Side-chain replacements in a nanobody against a STAS/SEC14 domain-containing protein

The target is a STAS/SEC14 domain-containing protein from Gammaproteobacteria, or possibly one domain of it: MSDTDTPGFYLVFAEGADSAALYANFDAVRLREDLFIVYAAMTRSEVYHAVRDLTAPKALMAAPLAAHPKFRGMDAGALKWLKQRSND

The starting binder is a nanobody (VHH) of 120 residues: QVQLVESGGGLVQAGGSLRLSCAASGFPESIYSMNWFRRAPGKEREFVAAIIISKDREFYTDSVQGRFTISRDHAKNTVSLQMNSLRPEDTAVYYCAAIYASPGLFRTYWGQGTRVTVSA

Computed backbone of the complex, before any changes:
């Protein structure tokens, strides 16, 4: 079935993005400066273009996550945020 | 066919208040969020405030936090921005933006803007 009917996680690097606009328009958590995870019922292309258009980053990458990432040295809270949006 | 119409701009003295409105029409399905952006003379457009329609969650840029309030009329697809304690640096054209999202389709729609001038 369509991936766009079920929310997915996307790793997003968005250099210089307007973070208020990001949080306003996406369910997202910050890992560190310019690095986020976005939870959305959208395709990779849709996430990329939406983040580009709404937050105006100088550089942008969006990639789907197949599984929860492992962390070291990142901002606190991302694991809890991930668990709250998956099979927890 | 999709239309966003802003209103309520004008000239106001510093410390004063204005209320902006944005009426949305022509959308085939529910809007995800309504946003206000602004563009000051000689500057780039910046985010001001947003409301996530399904959750009534509000977001504000730091410089307007505590002074501006975004709200919506659930029945009319109308979003308002109450702007209090206005400062000369709030002078800008204010744009309403609607984010429409459904499976396979993501679109941002922009209004034509309403001018706010805050005099010292």
């Amino acid at each position: 079935m369509s991936d766009t009917d079920t929310p997915g996680f996307y790793l997003v690097f968005a250099e210089g993005a307007d973070s208020a606009a990001l949080y306003a328009n996406f369910d997202a958590v910050r890992l560190r400066e310019d690095l986020f995870i976005v939870y959305a019922a959208m395709t990779r292309s849709e996430v990329y273009h939406a983040v580009r258009d709404l937050t105006a980053p100088k550089a942008l990458m969006a990639a789907p996550l197949a599984a929860h990432p492992k962390f070291r040295g990142m901002d606190a809270g991302a694991l809890k945020w991930l668990k709250q949006r998956s099979n927890d | 066919q999709v239309q966003l119409v802003e209103s309520g701009g004008g000239l106001v003295q510093a410390g004063g208040s204005l209320r902006l409105s944005c009426a949305a029409s022509g959308f085939p399905e529910s809007i995800y969020s309504m946003n206000w952006f602004r563009r000051a003379p000689g500057k780039e457009r910046e985010f001001v405030a947003a409301i996530i329609i399904s959750k009534d969650r509000e977001f504000y840029t730091d410089s307007v936090q505590g002074r501006f309030t975004i709200s919506r009329d659930h029945a009319k697809n109308t979003v308002s921005l109450q702007m209090n304690s206005l400062r000369p640096e709030d002078t800008a054209v204010y744009y309403c933006a609607a984010i429409y999202a459904s499976p396979g389709l993501f679109r941002t729609y922009w209004g034509q803007g309403t001018r706010v001038t805050v005099s010292a």

The site is largely helical and draws on two stretches of the target, one from D18 to N25 and the other from A41 to K58. Residues are numbered sequentially along each chain, not by an antibody scheme. Structures and changes in binding are all computational predictions, and none has been checked by experiment.

In the starting design, binder CDR1 gathers around target N25: S33 and N35 form hydrogen bonds to it, and Y32 rests against it. Binder framework residue F47 covers target A20, A21 and A24, while F59 of CDR2 lies against target Y23 and A24. CDR3 meets the other stretch, with I99 on target L54, the L105 backbone hydrogen-bonded to target E46, and F106 against target M42, E46 and A50. This design is the initial running best, and each round applies its replacements to the running best at that point.

Round 1. P103Y, in CDR3, leaves predicted binding about the same. The proline only grazes target T4 and D5, near the N-terminus, and the tyrosine finds no lasting partner. A larger aromatic side chain seems to add nothing where it has no surface to settle on, and the starting design remains the running best.

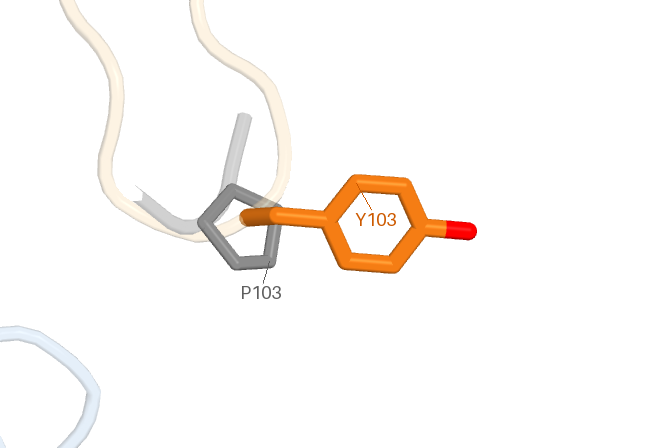
P103Y with the old binder laid onto the new pose, the old side chain in gray and the new in orange; target residues, blue in close-ups, are too distant to be drawn here. In every panel, a dashed line is a polar contact in that particular model; the description keeps to bonds found in a majority of the models.

Round 2. N35D, in CDR1, is predicted to diminish binding. The asparagine forms a hydrogen bond to target N25, whereas the aspartate variant cannot be placed reliably on the target. Aspartate is similar in size, but it carries a charge and lacks the amide's hydrogen-bond donor, and either difference could make it a poor partner for N25. The binder keeps N35.

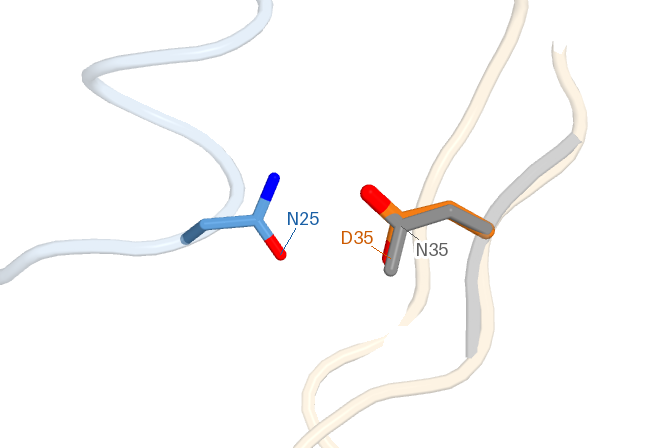
N35D beside target N25, with the variant laid onto the earlier design's pose.

Round 3. With S33Q, also in CDR1, the modelled interaction gets weaker. The serine hydrogen-bonds to target N25, but the variant's binding position is too uncertain for contacts to be assigned. Glutamine can also form hydrogen bonds, so the likely difficulty is its length in a space suited to a short side chain. The replacement is dropped.

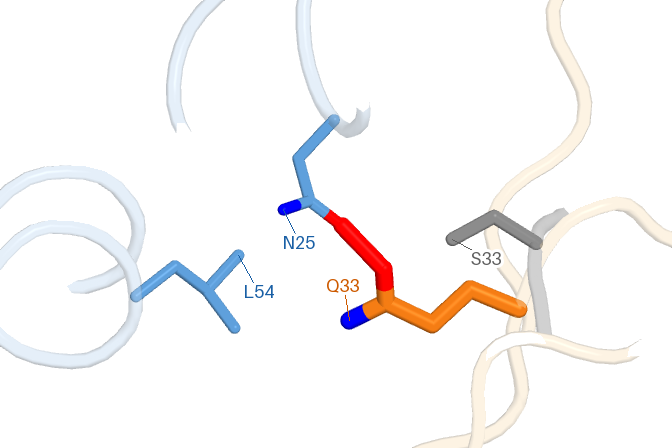
S33Q with target N25 and L54.

Round 4. N35H makes the modelled interaction weaker. In place of a defined hydrogen bond from this CDR1 position to target N25, there is again no dependable arrangement of the complex. Since both aspartate and the bulkier histidine fare worse, the position appears to need the particular size and bonding pattern of asparagine, which stays.

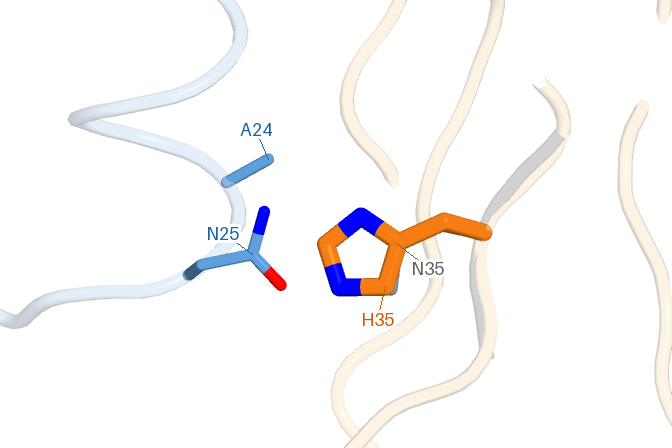
N35H near target A24 and N25, with the variant laid onto the earlier design's pose.

Round 5. Y32R in CDR1 and I99F in CDR3 are together predicted to boost binding. Binder I99 reaches only target L54, whereas F99 lies against target N25, F26, A50 and L54. R32 merely brushes target N25, on which the tyrosine rested, and binder F106 gives up its contact with target A50. The new ring plausibly helps by bridging the two stretches of the site, although this round cannot separate the replacements. Both enter the running best.

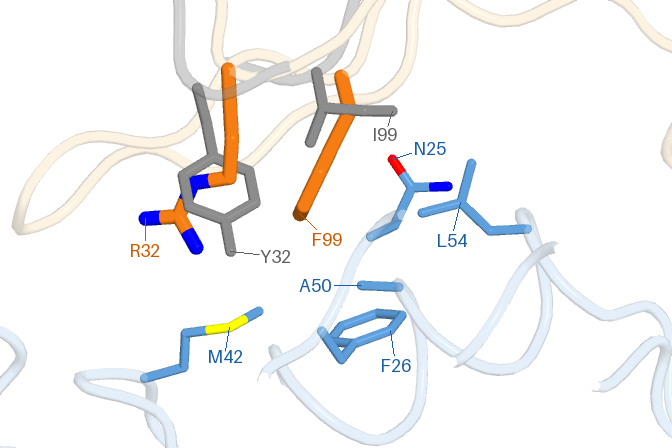
I99F and Y32R with target N25, F26, M42, A50 and L54.

Round 6. R32Q in CDR1, combined with A50S in binder CDR2, is predicted to diminish binding. Glutamine loses the arginine's faint contact with target N25, and the serine, like the alanine before it, only skims target A24. Losing a positive charge or placing a hydroxyl near a nonpolar surface might be costly, but such slight contacts do not settle the cause. Neither replacement is kept.

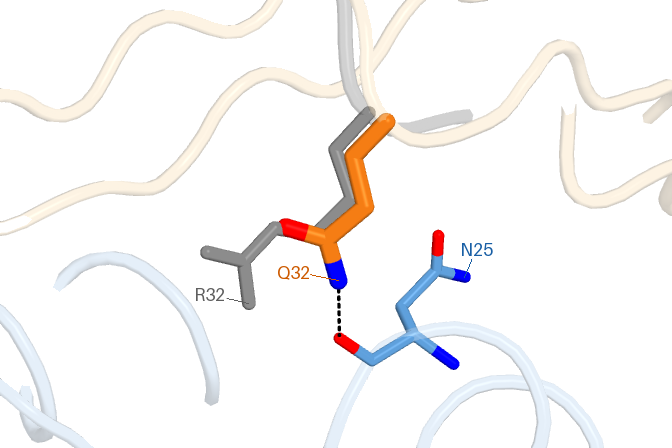
R32Q beside target N25.

Round 7. The modelled interaction gets stronger with S54E, in binder CDR2. Neither serine nor glutamate makes sustained contact with the target, so direct contacts do not explain the gain. Elsewhere, the hydrogen bond from the binder L105 backbone to target E46, seen in the starting design, appears again. An indirect effect of charge or loop conformation is possible. The replacement is carried forward.

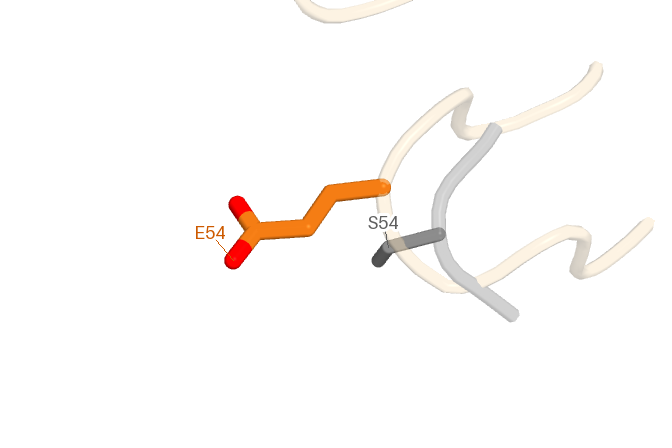
S54E, with no target residue near enough to be drawn.

Round 8. G104H and F106H, both in CDR3, are predicted to diminish binding sharply. H104 stays as marginal to target E46 as the glycine is. H106 still lies on target M42 and E46 and adds a hydrogen bond to E46, but the binder L105 backbone loses its own bond to that residue. A more polar ring may suit the methionine less well, or the loop may need the flexibility of glycine. The pair is discarded.

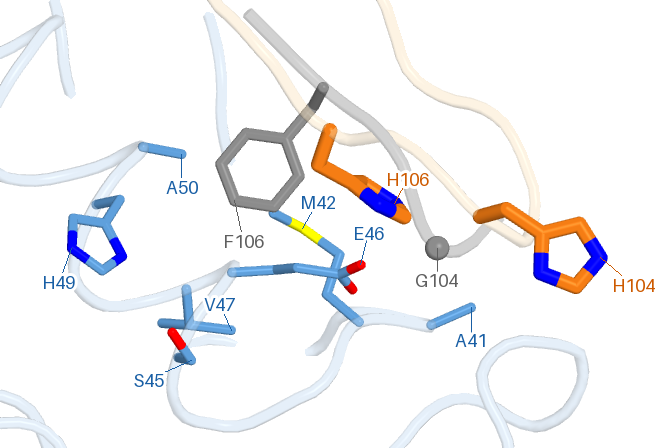
F106H and G104H among target residues including M42, E46 and A50.

Round 9. With T108I, in CDR3, the modelled interaction gets much weaker. The threonine sits at the fringe of target D53 and L54, while isoleucine presses directly on L54. At the same time, binder F99 loses contact with target A50, and the binder L105 backbone bond to target E46 disappears. The added nonpolar bulk may disturb how the rest of the loop sits, at a cost that exceeds any local gain. T108 is retained.

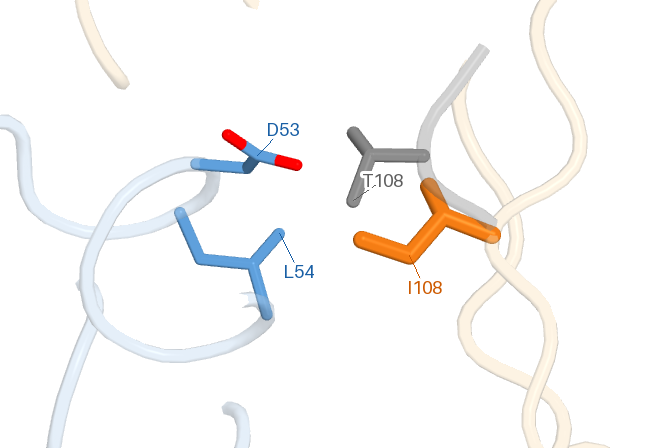
T108I with target D53 and L54.

Round 10. Pairing R32L in CDR1 with T108I is predicted to diminish binding greatly. Leucine loses the arginine's light contacts with target N25 and M42, and I108 again leans on target L54. Binder F47, I52 and F59 gain contacts with target D18, A24 and Y23, respectively, while binder F37 leaves target A21. Given round 9, T108I could account for the loss alone, so the effect of R32L is unclear. The running best is unchanged.

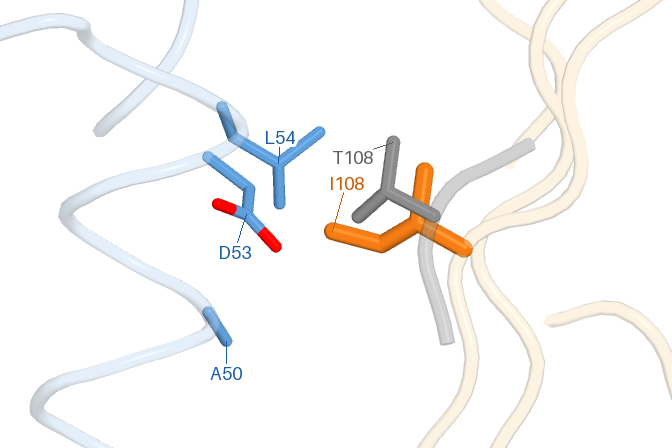
T108I with target A50, D53 and L54.

Round 11. L105S, in CDR3, is predicted to boost binding. The leucine engages target E46 through a backbone hydrogen bond, whereas the serine only just reaches that residue, so the contacts do not account for the improvement. One possibility is that a small polar residue suits a loop position where the hydrophobic side chain has no evident partner. S105 joins the running best, which suggests that the backbone bond is dispensable.

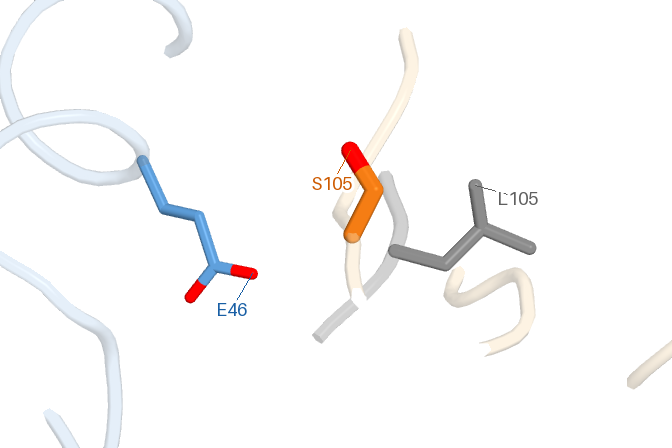
L105S beside target E46.

Round 12. F59Y, in CDR2, makes no appreciable difference to the modelled interaction. Both rings rest on target A24, and the added hydroxyl finds no hydrogen-bond partner on the target. The contact seems to depend on the ring that the two residues share, and the running best keeps F59.

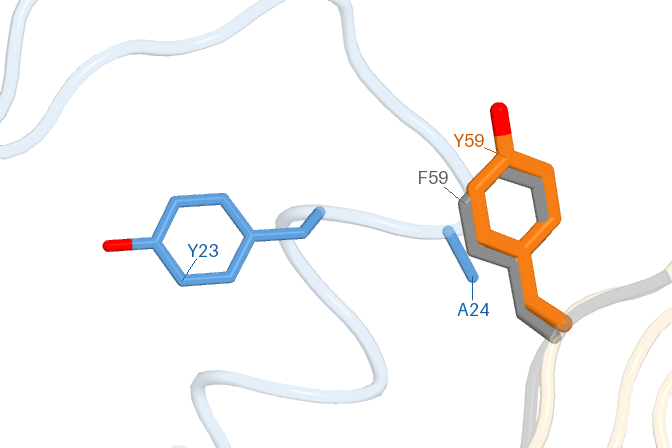
F59Y with target Y23 and A24.

Round 13. When F59I in CDR2 is combined with T108Y in CDR3, the modelled interaction gets far weaker. I59 touches target A20 as well as A24, and Y108, unlike the peripheral threonine, lies on target L54 and hydrogen-bonds to target N25. The binder shifts, bringing its I52 onto target A24 and its F99 onto target N25, and taking its F37 off target A21. A large residue at 108 may force a poorer fit despite the added contacts, though the lost ring at 59 could also contribute. Both replacements are dropped.

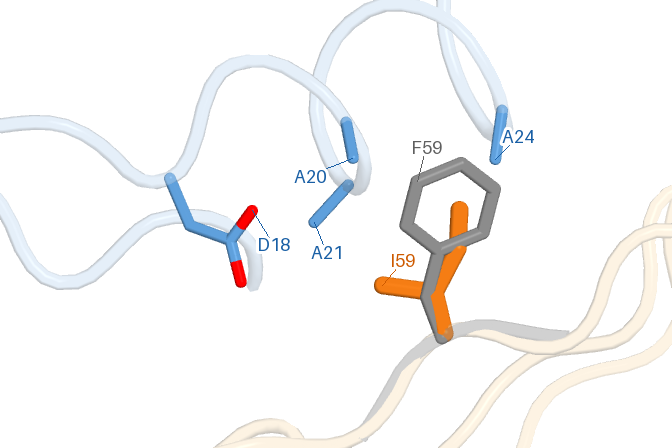
F59I with target D18, A20, A21 and A24, the old binder laid onto the new pose.

Round 14. F99V, in CDR3, is predicted to diminish binding by a wide margin. The phenylalanine spans target A50 and L54, but valine reaches only L54. Binder F106 picks up the contact with target A50, apparently without making up the deficit. This single replacement points to a need for a large hydrophobic side chain at 99 and supports a role for I99F in round 5. F99 stays.

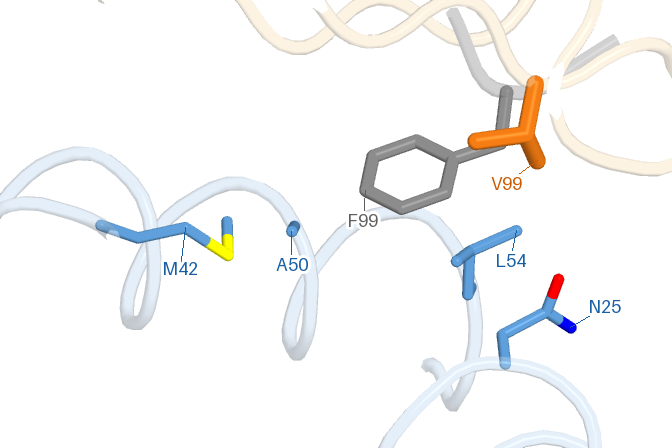
F99V with target N25, M42, A50 and L54.

Round 15. F99A and G104N, both in CDR3, make the modelled interaction much weaker. Alanine gives up the ring's hold on target A50 and L54. N104 grazes target E46, as the glycine does, along with target S2 and T4. Binder F106 gains target A50 and L54 but leaves E46, as though drawn toward the vacated space. Loss of the ring is the likely main cause, in line with round 14, but G104N is not tested alone. Neither is carried forward.

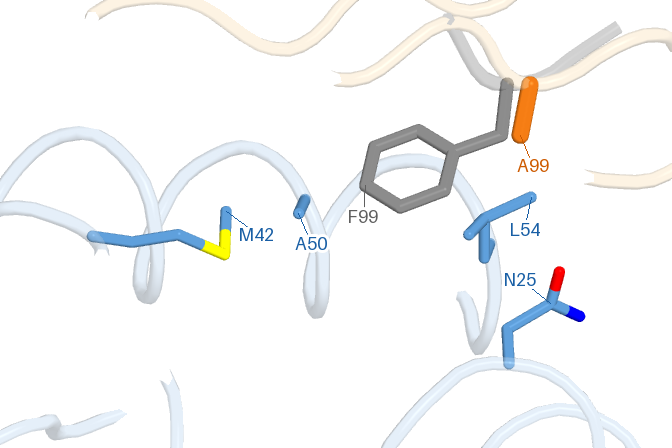
F99A with target N25, M42, A50 and L54.

Round 16. F59Y in CDR2 together with F99K in CDR3 is predicted to diminish binding severely. In the running best, F59 covers target A24 and F99 covers target A50 and L54, whereas the variant has no trustworthy placement. Because F59Y alone is neutral, the lysine is probably responsible, as it substitutes a flexible, charged chain for a ring on a nonpolar patch. The running best stands.

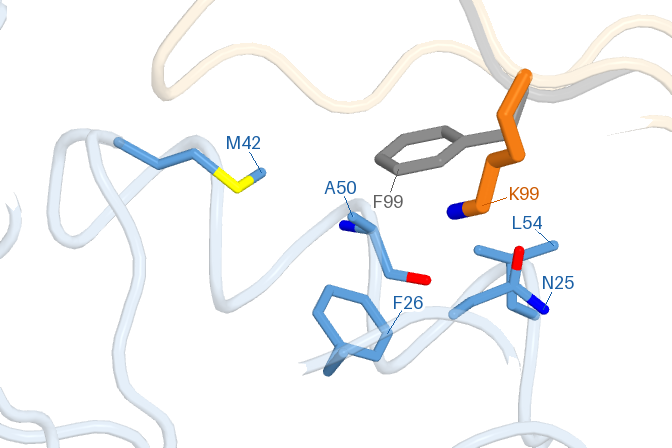
F99K with target N25, F26, M42, A50 and L54, the variant laid onto the earlier design's pose.

The best design overall carries Y32R, S54E, I99F and L105S: QVQLVESGGGLVQAGGSLRLSCAASGFPESIRSMNWFRRAPGKEREFVAAIIIEKDREFYTDSVQGRFTISRDHAKNTVSLQMNSLRPEDTAVYYCAAFYASPGSFRTYWGQGTRVTVSA

Its predicted binding is far stronger than that of the starting design, and its interface is modelled with confidence.

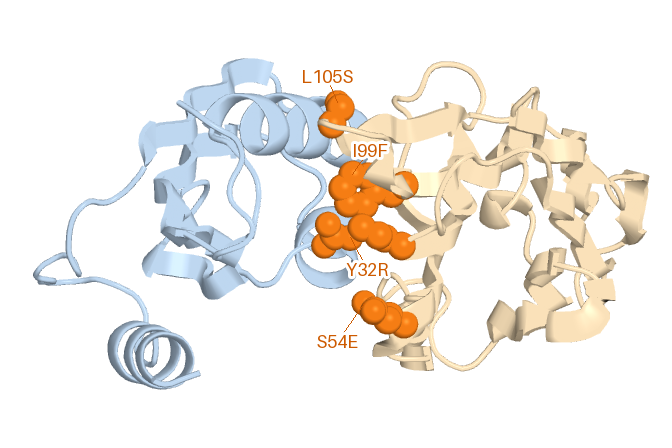
The whole final complex, with the target in pale blue, the binder in pale orange and the side chains that differ from the start as orange spheres.

Against this target, the predictions favor short, neutral hydrogen-bonding side chains at target N25 and aromatic rings on the surrounding nonpolar surface. Binder S33 and N35 supply the hydrogen bonds. Binder F99, on target A50 and L54, is the best-supported ring, joined by F106 on target M42 and E46 and by either phenylalanine or tyrosine at 59 on target A24. Several binder framework residues also take part, though they are not varied: F37 lies on target A21 and L54, R45 hydrogen-bonds to the backbone of target D53, and F47 covers target A20, A21 and A24 while making a backbone hydrogen bond to target D18.

At the binder's margins, the predictions favor glutamate at 54 and serine at 105, for reasons the contacts leave open, and they support keeping R32 and G104, which are changed only in combination with other positions. They weigh against a small or charged residue at 99, glutamine at 33, aspartate or histidine at 35, paired histidines at 104 and 106, and a bulkier residue in place of T108, even where it adds contacts of its own.